The site on this target, a DUF3805 domain-containing protein from Bacteroides, posed a mixed chemical problem. Acidic side chains on its helices lay beside loops bearing small residues, a valine and a phenylalanine, so a binder had to cover nonpolar surface without leaving the nearby carboxylates short of partners. All structures and binding effects described here were computed, not measured.

Target sequence: FMVLECSFTVKKGDSTAEAEKIIASLEVRKEGAKYPAEIIPVRLSEIYQINEAYEWVDAIVKELLKKDFQGMEEDIAKMQQVIDKGDIGPKKKDAWLAFGIVLCVILANEVDGMEWHTLIDGNREAPVLLNTATGEWIDPMKLVWSKVKAGAKVELAETYDALF

Starting minibinder: NLRNLSEEEESELKEAVRAIRRTKKAMAKAIYKDESLSEEEKRELVVAVFEIAREIIKDLFEAFGLDEADFEEFMESQ

The predicted pose of the binder on its target:
């Protein structure tokens, strides 16, 4: 069983892997592997998912705290206050995923070298935040929800500080 | 897994690591905003900042009596 692997040149400073260059850099991968995880430039569906999460957090902060939400580091405390009110049940997966996504929105607003991409790994397709300097990426879906599933206390500031 | 530390020592170490990470982020932000640097220079300097911060955290672990295995495990669990 042979799997073709698409390897893409990650963005190199100015603008960018052009689609044709990315396609031309295909590699053949040998034996036994499932389709490897890939990250590609963010697709429209993932942009909608990111925006929907942001809008929901913005709305709940305004509704519960009567405060503005600008998507910056000072807003992390507002998100924590919403969580501390205790109205979000541990089974509300979409809410906990939205908090993880919005932590990454904040990081991308604060640090210019962070870029949205789409992860495709055969099991799921999801937004991820790429550190363009290191080539490593952050999975927002695992930042907050994984802690809730484990019964751990959600400490957004600590989680955020560990992202970069 | 910080088995050889008291609760107070563990808290102190974690707070120090967080402070180092905040400084790392501040340096990266300043680098990205420096218009005299090319995009390639920005990436190289940010990578250097990441490597320096990693070494500082590693030295901090040694100061607390922790070995390299403890450091690697902590960094992977983040």
């Amino acid at each position: 069983f042979m799997v073709l692997e698409c390897s893409f040149t990650v963005k190199k400073g100015d603008s960018t892997a052009e689609a044709e260059k990315i396609i031309a850099s295909l590699e053949v991968r040998k034996e036994g592997a499932k389709y490897p995880a890939e990250i590609i430039p963010v697709r429209l569906s993932e942009i909608y998912q990111i925006n929907e999460a942001y809008e929901w957090v913005d709305a709940i902060v305004k509704e519960l705290l009567k405060k503005d939400f600008q998507g910056m580091e000072e807003d992390i405390a507002k998100m924590q206050q919403v969580i501390d009110k205790g109205d979000i049940g541990p089974k509300k997966k979409d809410a906990w995923l939205a908090f993880g996504i919005v932590l990454c929105v904040i990081l991308a607003n604060e640090v210019d070298g962070m870029e949205w991409h789409t992860l495709i790994d055969g099991n799921r397709e999801a937004p991820v935040l790429l550190n363009t300097a290191t080539g490593e990426w952050i999975d927002p879906m695992k930042l907050v929800w994984s802690k809730v599933k484990a019964g751990a206390k959600v400490e957004l500031a600590e989680t955020y500080d560990a992202l970069f | 897994n910080l088995r050889n530390l008291s609760e107070e020592e563990e808290s102190e170490l974690k707070e120090a690591v967080r402070a180092i990470r905040r400084t790392k982020k501040a340096m990266a932000k300043a680098i990205y905003k420096d218009e005299s640097l090319s995009e390639e220079e920005k990436r190289e300097l940010v990578v250097a900042v990441f490597e320096i911060a990693r070494e500082i955290i590693k030295d901090l672990f040694e100061a607390f009596g922790l070995d390299e295995a403890d450091f690697e495990e902590f960094m992977e669990s983040q």

The binder's first helix, from Arg18 to Tyr32, ran along the target's acidic residues and Phe164, while its second helix met the target's loop at Ala133 and Thr134. Each design was built from, and compared with, the best one so far, the incumbent.

The first design put valine in place of the binder's Tyr32, which lay against the target's Val111, Asp112 and Gly113. It was predicted to bind far worse than the starting binder, and no reliable pose emerged. A short, branched side chain probably could not cover that loop as the ring had.

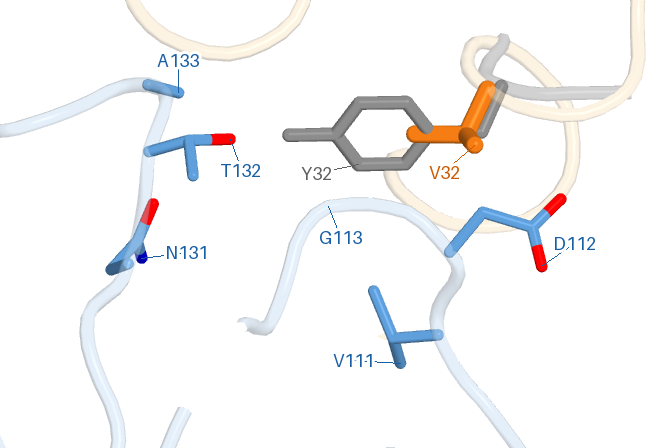
Valine for Tyr32, overlaid on the earlier pose near target Val111, Asp112 and Gly113, with the old side chain gray, the new one orange and target residues blue. In every panel, a dashed line is a polar contact in that particular model; the text follows the consensus of the predictions, so the two can differ.

Next came arginine in place of Lys25, a first-helix residue that paired with the target's Glu73 and touched Val111 and Phe164. The computed verdict was improved binding, and this became the incumbent. Arg25 kept those contacts, added a salt bridge to target Asp161 and packed against Tyr160, while binder Arg21 also reached Asp161. The longer side chain and broad guanidinium group apparently let one residue serve two carboxylates.

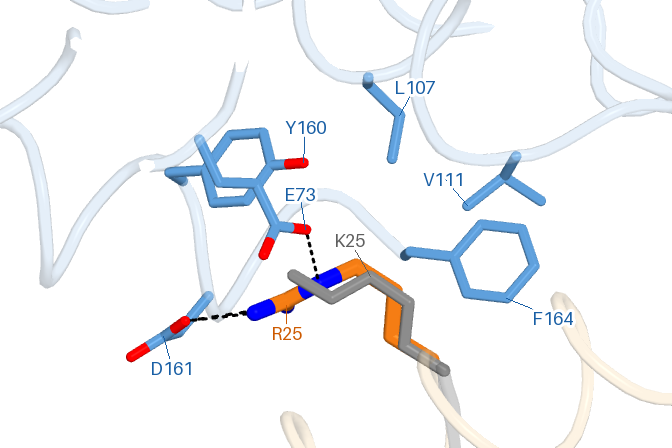
Arginine for Lys25, with target Glu73, Val111, Tyr160, Asp161 and Phe164.

Leucine in place of Glu76 altered a third-helix position with no persistent target contact. In the prediction, it fell far below the incumbent. The leucine found no steady partner either, yet the pose shifted; the contacts did not explain the loss.

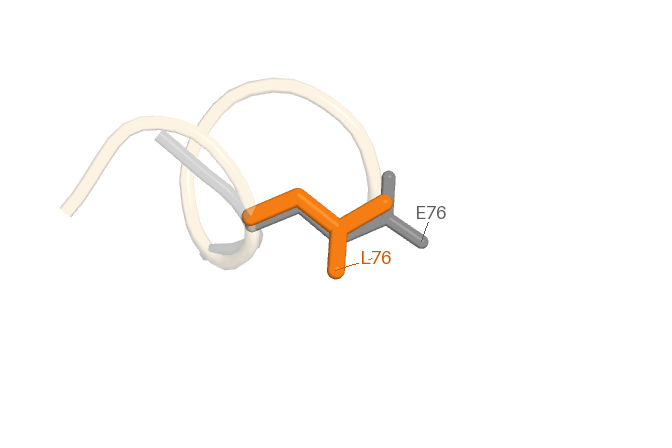
Leucine for Glu76, with the old binder overlaid on the new pose and no target residue close enough to draw.

One design combined glutamate in place of Arg18, histidine in place of Arg25 and isoleucine in place of Phe50. The arginines had both paired with target Asp161, Arg25 also with Glu73, and Phe50 had touched Thr134 and Phe164. Predicted binding was far weaker, with no dependable pose. Losing two cations and adding an acid beside an acidic surface was a plausible cause, though no change was isolated.

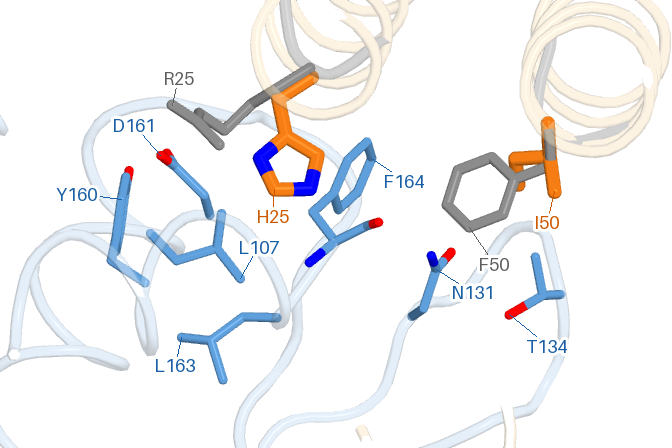
Histidine for Arg25 and isoleucine for Phe50, overlaid on the earlier pose near target Thr134, Asp161 and Phe164.

Asparagine in place of Tyr32 changed the residue covering the target's Val111 to Gly113 loop. The computed verdict was severe impairment, and the complex could not be modelled with confidence. A small polar amide was evidently no substitute for the ring's breadth.

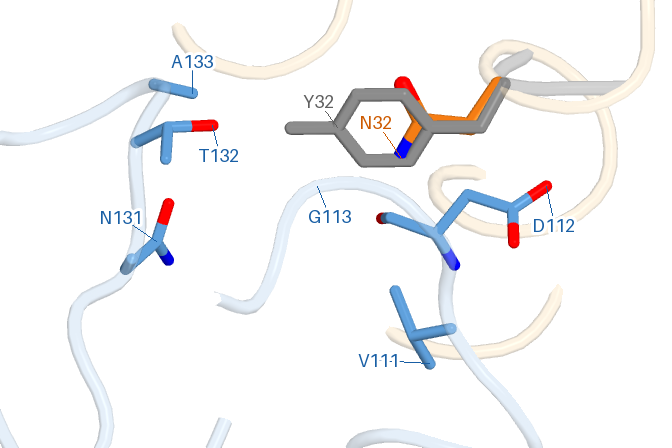
Asparagine for Tyr32, overlaid on the earlier pose near target Val111, Asp112 and Gly113.

Leucine in place of Arg18 replaced a side chain that rested on target Glu158 and paired with Asp161. This design underperformed the incumbent in the prediction. Leu18 touched Glu158, Asp161 and Ala162 but could form no salt bridge. Binder Lys14 gained one with target Glu158, while binder Lys33 lost its own with Asp112. The added packing seemingly did not replace what arginine supplied.

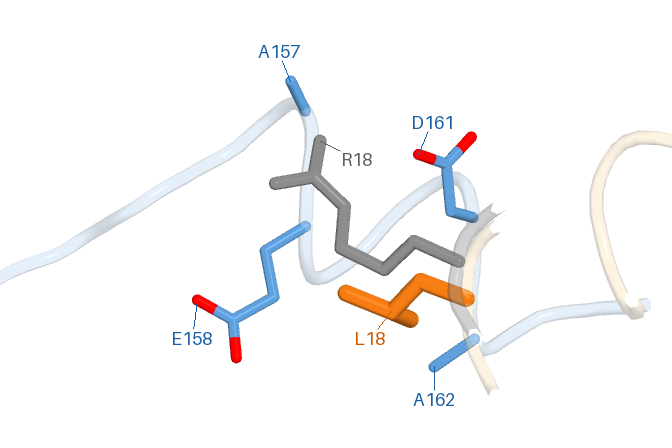
Leucine for Arg18, with target Glu158, Asp161 and Ala162.

Another design carried histidine in place of Arg25, glycine in place of Val46 and lysine in place of Gln78. Arg25 had bridged target Glu73 and Asp161, Val46 had touched Ala133, and Gln78 had only grazed Ala162. It was predicted to bind far worse and gave no trustworthy pose. Histidine is short and mostly uncharged, and glycine tends to destabilize helices, so either could have contributed.

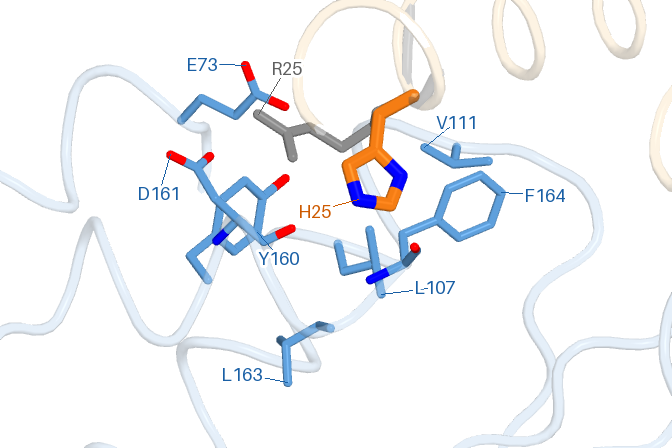
Histidine for Arg25, overlaid on the earlier pose near target Glu73, Tyr160, Asp161 and Phe164.

Tyrosine in place of Arg22, arginine in place of Lys29 and phenylalanine in place of Tyr32 came together. The old residues had, respectively, paired with target Asp161, paired with Glu110 and covered the Val111 loop. The computed verdict was a large loss, without a reliable pose. The missing charge at position 22 or hydroxyl at 32 may have mattered, but the three changes could not be separated.

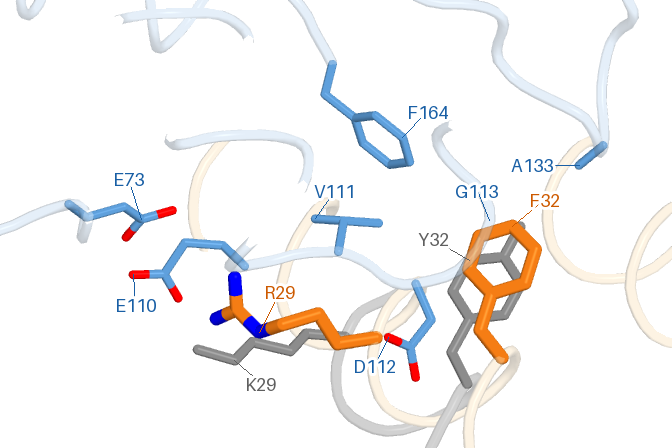
Phenylalanine for Tyr32 and arginine for Lys29, with target Glu110, Val111, Asp112 and Gly113.

Threonine in place of Tyr32 returned to the contact with target Val111, Asp112 and Gly113. Its predicted standing was far below the incumbent's, and its placement was uncertain. A hydroxyl on a short side chain did not suffice; together with valine and asparagine, this suggested a need for tyrosine's reach and flat surface.

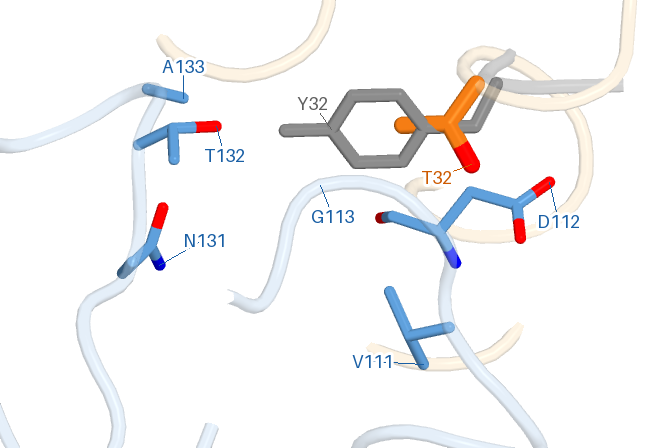
Threonine for Tyr32, overlaid on the earlier pose near target Val111, Asp112 and Gly113.

A further design had isoleucine in place of Lys24, tyrosine in place of Arg25 and asparagine in place of Lys29. Lys24 had hydrogen-bonded to the backbone of target Phe164, and the other two had made salt bridges to Glu73, Asp161 and Glu110. The prediction was much poorer binding, with no credible pose. Removing three positive charges at once probably left this acidic surface poorly matched.

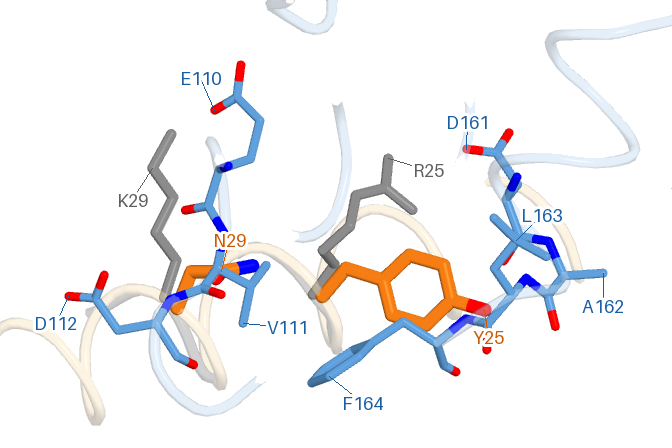
Tyrosine for Arg25 and asparagine for Lys29, overlaid on the earlier pose near target Glu110, Val111, Asp161 and Phe164.

Glutamate in place of Arg21 reversed the charge of a residue lying against target Asp161 and Ala162. The computed verdict was severe impairment, and no pose could be trusted. Although Arg21 had made no salt bridge, a carboxylate so near Asp161 was likely repelled.

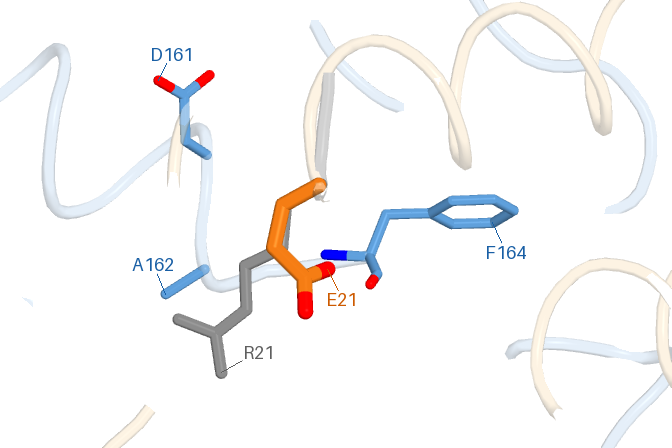
Glutamate for Arg21, overlaid on the earlier pose near target Asp161, Ala162 and Phe164.

Lysine in place of Arg18 kept the charge of the residue that touched target Glu158 and paired with Asp161. It fell far short of the incumbent in the prediction, with no dependable pose. Arginine's reach and hydrogen-bond geometry therefore seemed to matter beyond charge alone, though the contacts did not explain why lysine fared worse than leucine.

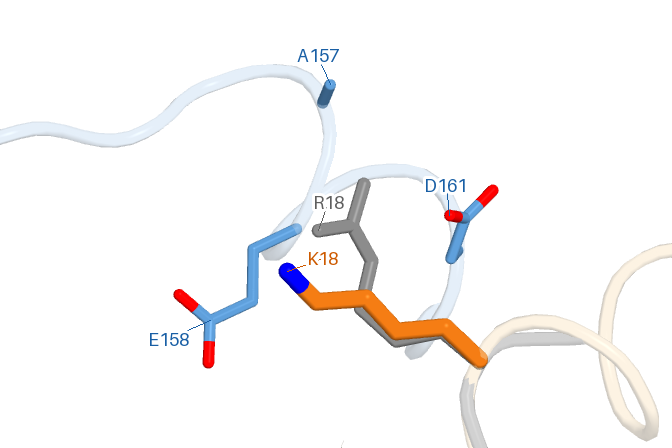
Lysine for Arg18, overlaid on the earlier pose near target Ala157, Glu158 and Asp161.

Then came lysine in place of Arg43, isoleucine in place of Phe50 and asparagine in place of Gln78. Arg43 had touched target Ala133, Phe50 had met Thr134 and Phe164, and Gln78 had brushed Ala162. This design was predicted to bind better and became the incumbent. Lys43 reached Thr132 as well as Ala133, Ile50 kept only Phe164, and Asn78 still skimmed Ala162. The second helix may have fitted the loop better, but no single change could be credited. The result also suggested that Ile50 was not the main fault in the earlier design containing it.

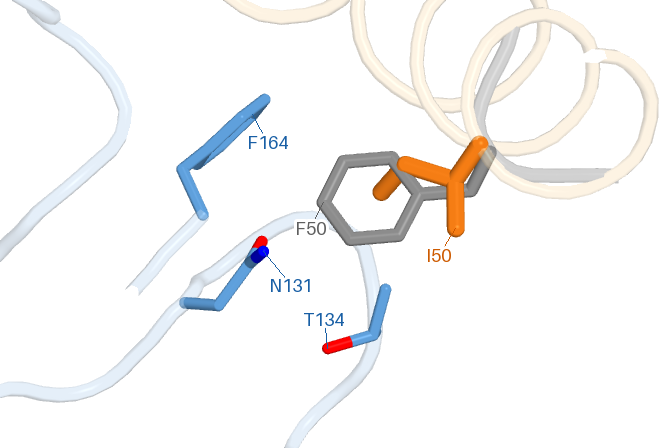
Isoleucine for Phe50, with target Asn131, Thr134 and Phe164.

Leucine in place of Arg18 was tried on this new incumbent, where the arginine still touched target Glu158 and paired with Asp161. The computed verdict was again weaker binding. Leu18 packed against both acids without pairing with either, reinforcing the inference that arginine's salt bridge mattered.

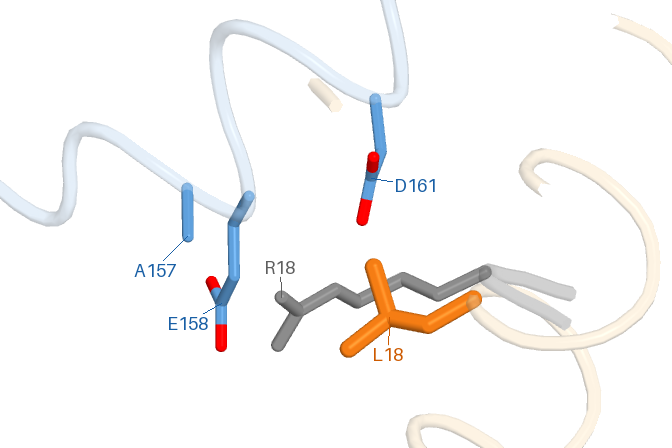
Leucine for Arg18, with target Ala157, Glu158 and Asp161.

Glutamate in place of Met27, histidine in place of Arg54 and tyrosine in place of Asp70 changed one position in each binder helix, none in lasting contact with the target. The design roughly matched the incumbent in the prediction and was not kept. The new residues also stayed clear of the target, which probably explained the tolerance.

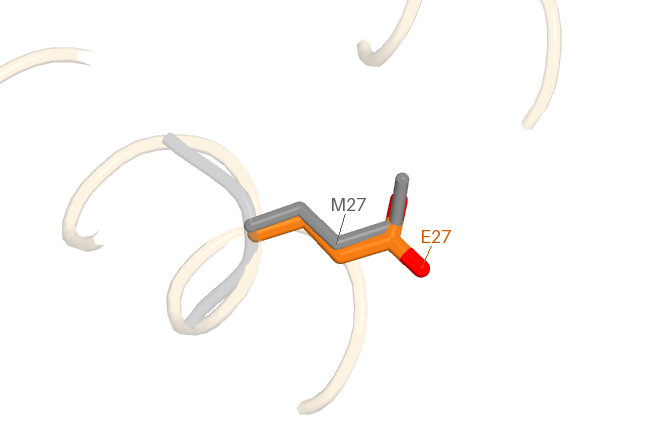
Glutamate for Met27, with no target residue close enough to draw.

Serine in place of Tyr32 was joined by leucine in place of Val46 and glutamate in place of Asn78. The old residues had met the target's Val111 loop, Ala133 and, faintly, Ala162. Binding was predicted to be far worse. Ser32 hydrogen-bonded to the Asp112 backbone but lost Val111 and Gly113; Leu46 added Phe164, and Glu78 packed against Ala162. Binder Lys33 lost its salt bridge to Asp112, and Lys43 lost Thr132. Given the single changes at position 32, the missing tyrosine was the likeliest cause.

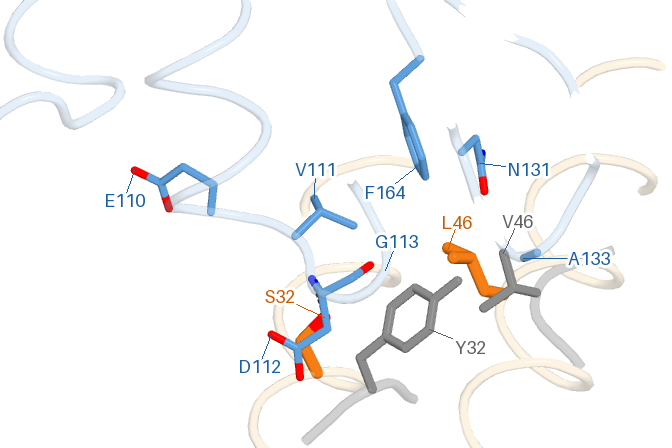
Serine for Tyr32 and leucine for Val46, with target Val111, Asp112, Ala133 and Phe164.

Proline in place of Glu7, aspartate in place of Glu35 and histidine in place of Arg54 involved no residue that steadily touched the target. The computed verdict was essentially no change, and the incumbent stayed. None of the replacements engaged the target, and the proline was perhaps tolerated because it lay near the start of the first helix.

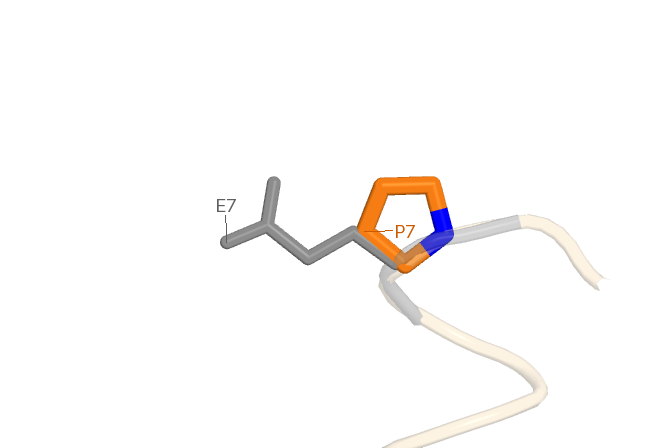
Proline for Glu7, with no target residue close enough to draw.

The best design overall carried Arg25, Lys43, Ile50 and Asn78. It was predicted to bind far better than the starting binder, with a confidently modelled interface.

Final sequence: NLRNLSEEEESELKEAVRAIRRTKRAMAKAIYKDESLSEEEKKELVVAVIEIAREIIKDLFEAFGLDEADFEEFMESN

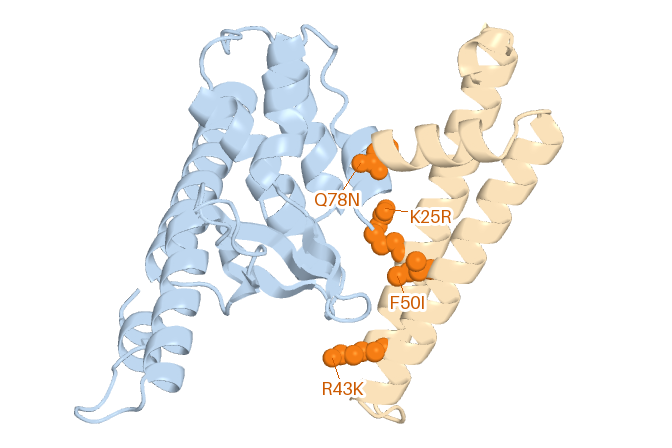
The final complex, with the target pale blue, the binder pale orange and the side chains that differ from the start as orange spheres.

The predictions favored a positively charged first helix facing the target's acids. Arginine was preferred at binder position 25, spanning Glu73 and Asp161, and at 18, pairing with Asp161, with Arg21 alongside. Tyrosine was favored at 32 to cover Val111 to Gly113. Arg22, Lys29 and Lys33 supplied further salt bridges, and Lys24, Ala28 and Ile50 surrounded target Phe164, while Lys43, Val46 and Val47 met Ala133; none of these was tested alone. The predictions argued against small residues at 32, leucine or lysine at 18, an acid at 21, and stripping several cations from the first helix. Positions away from the target often tolerated change, but leucine at 76 showed that they were not always safe.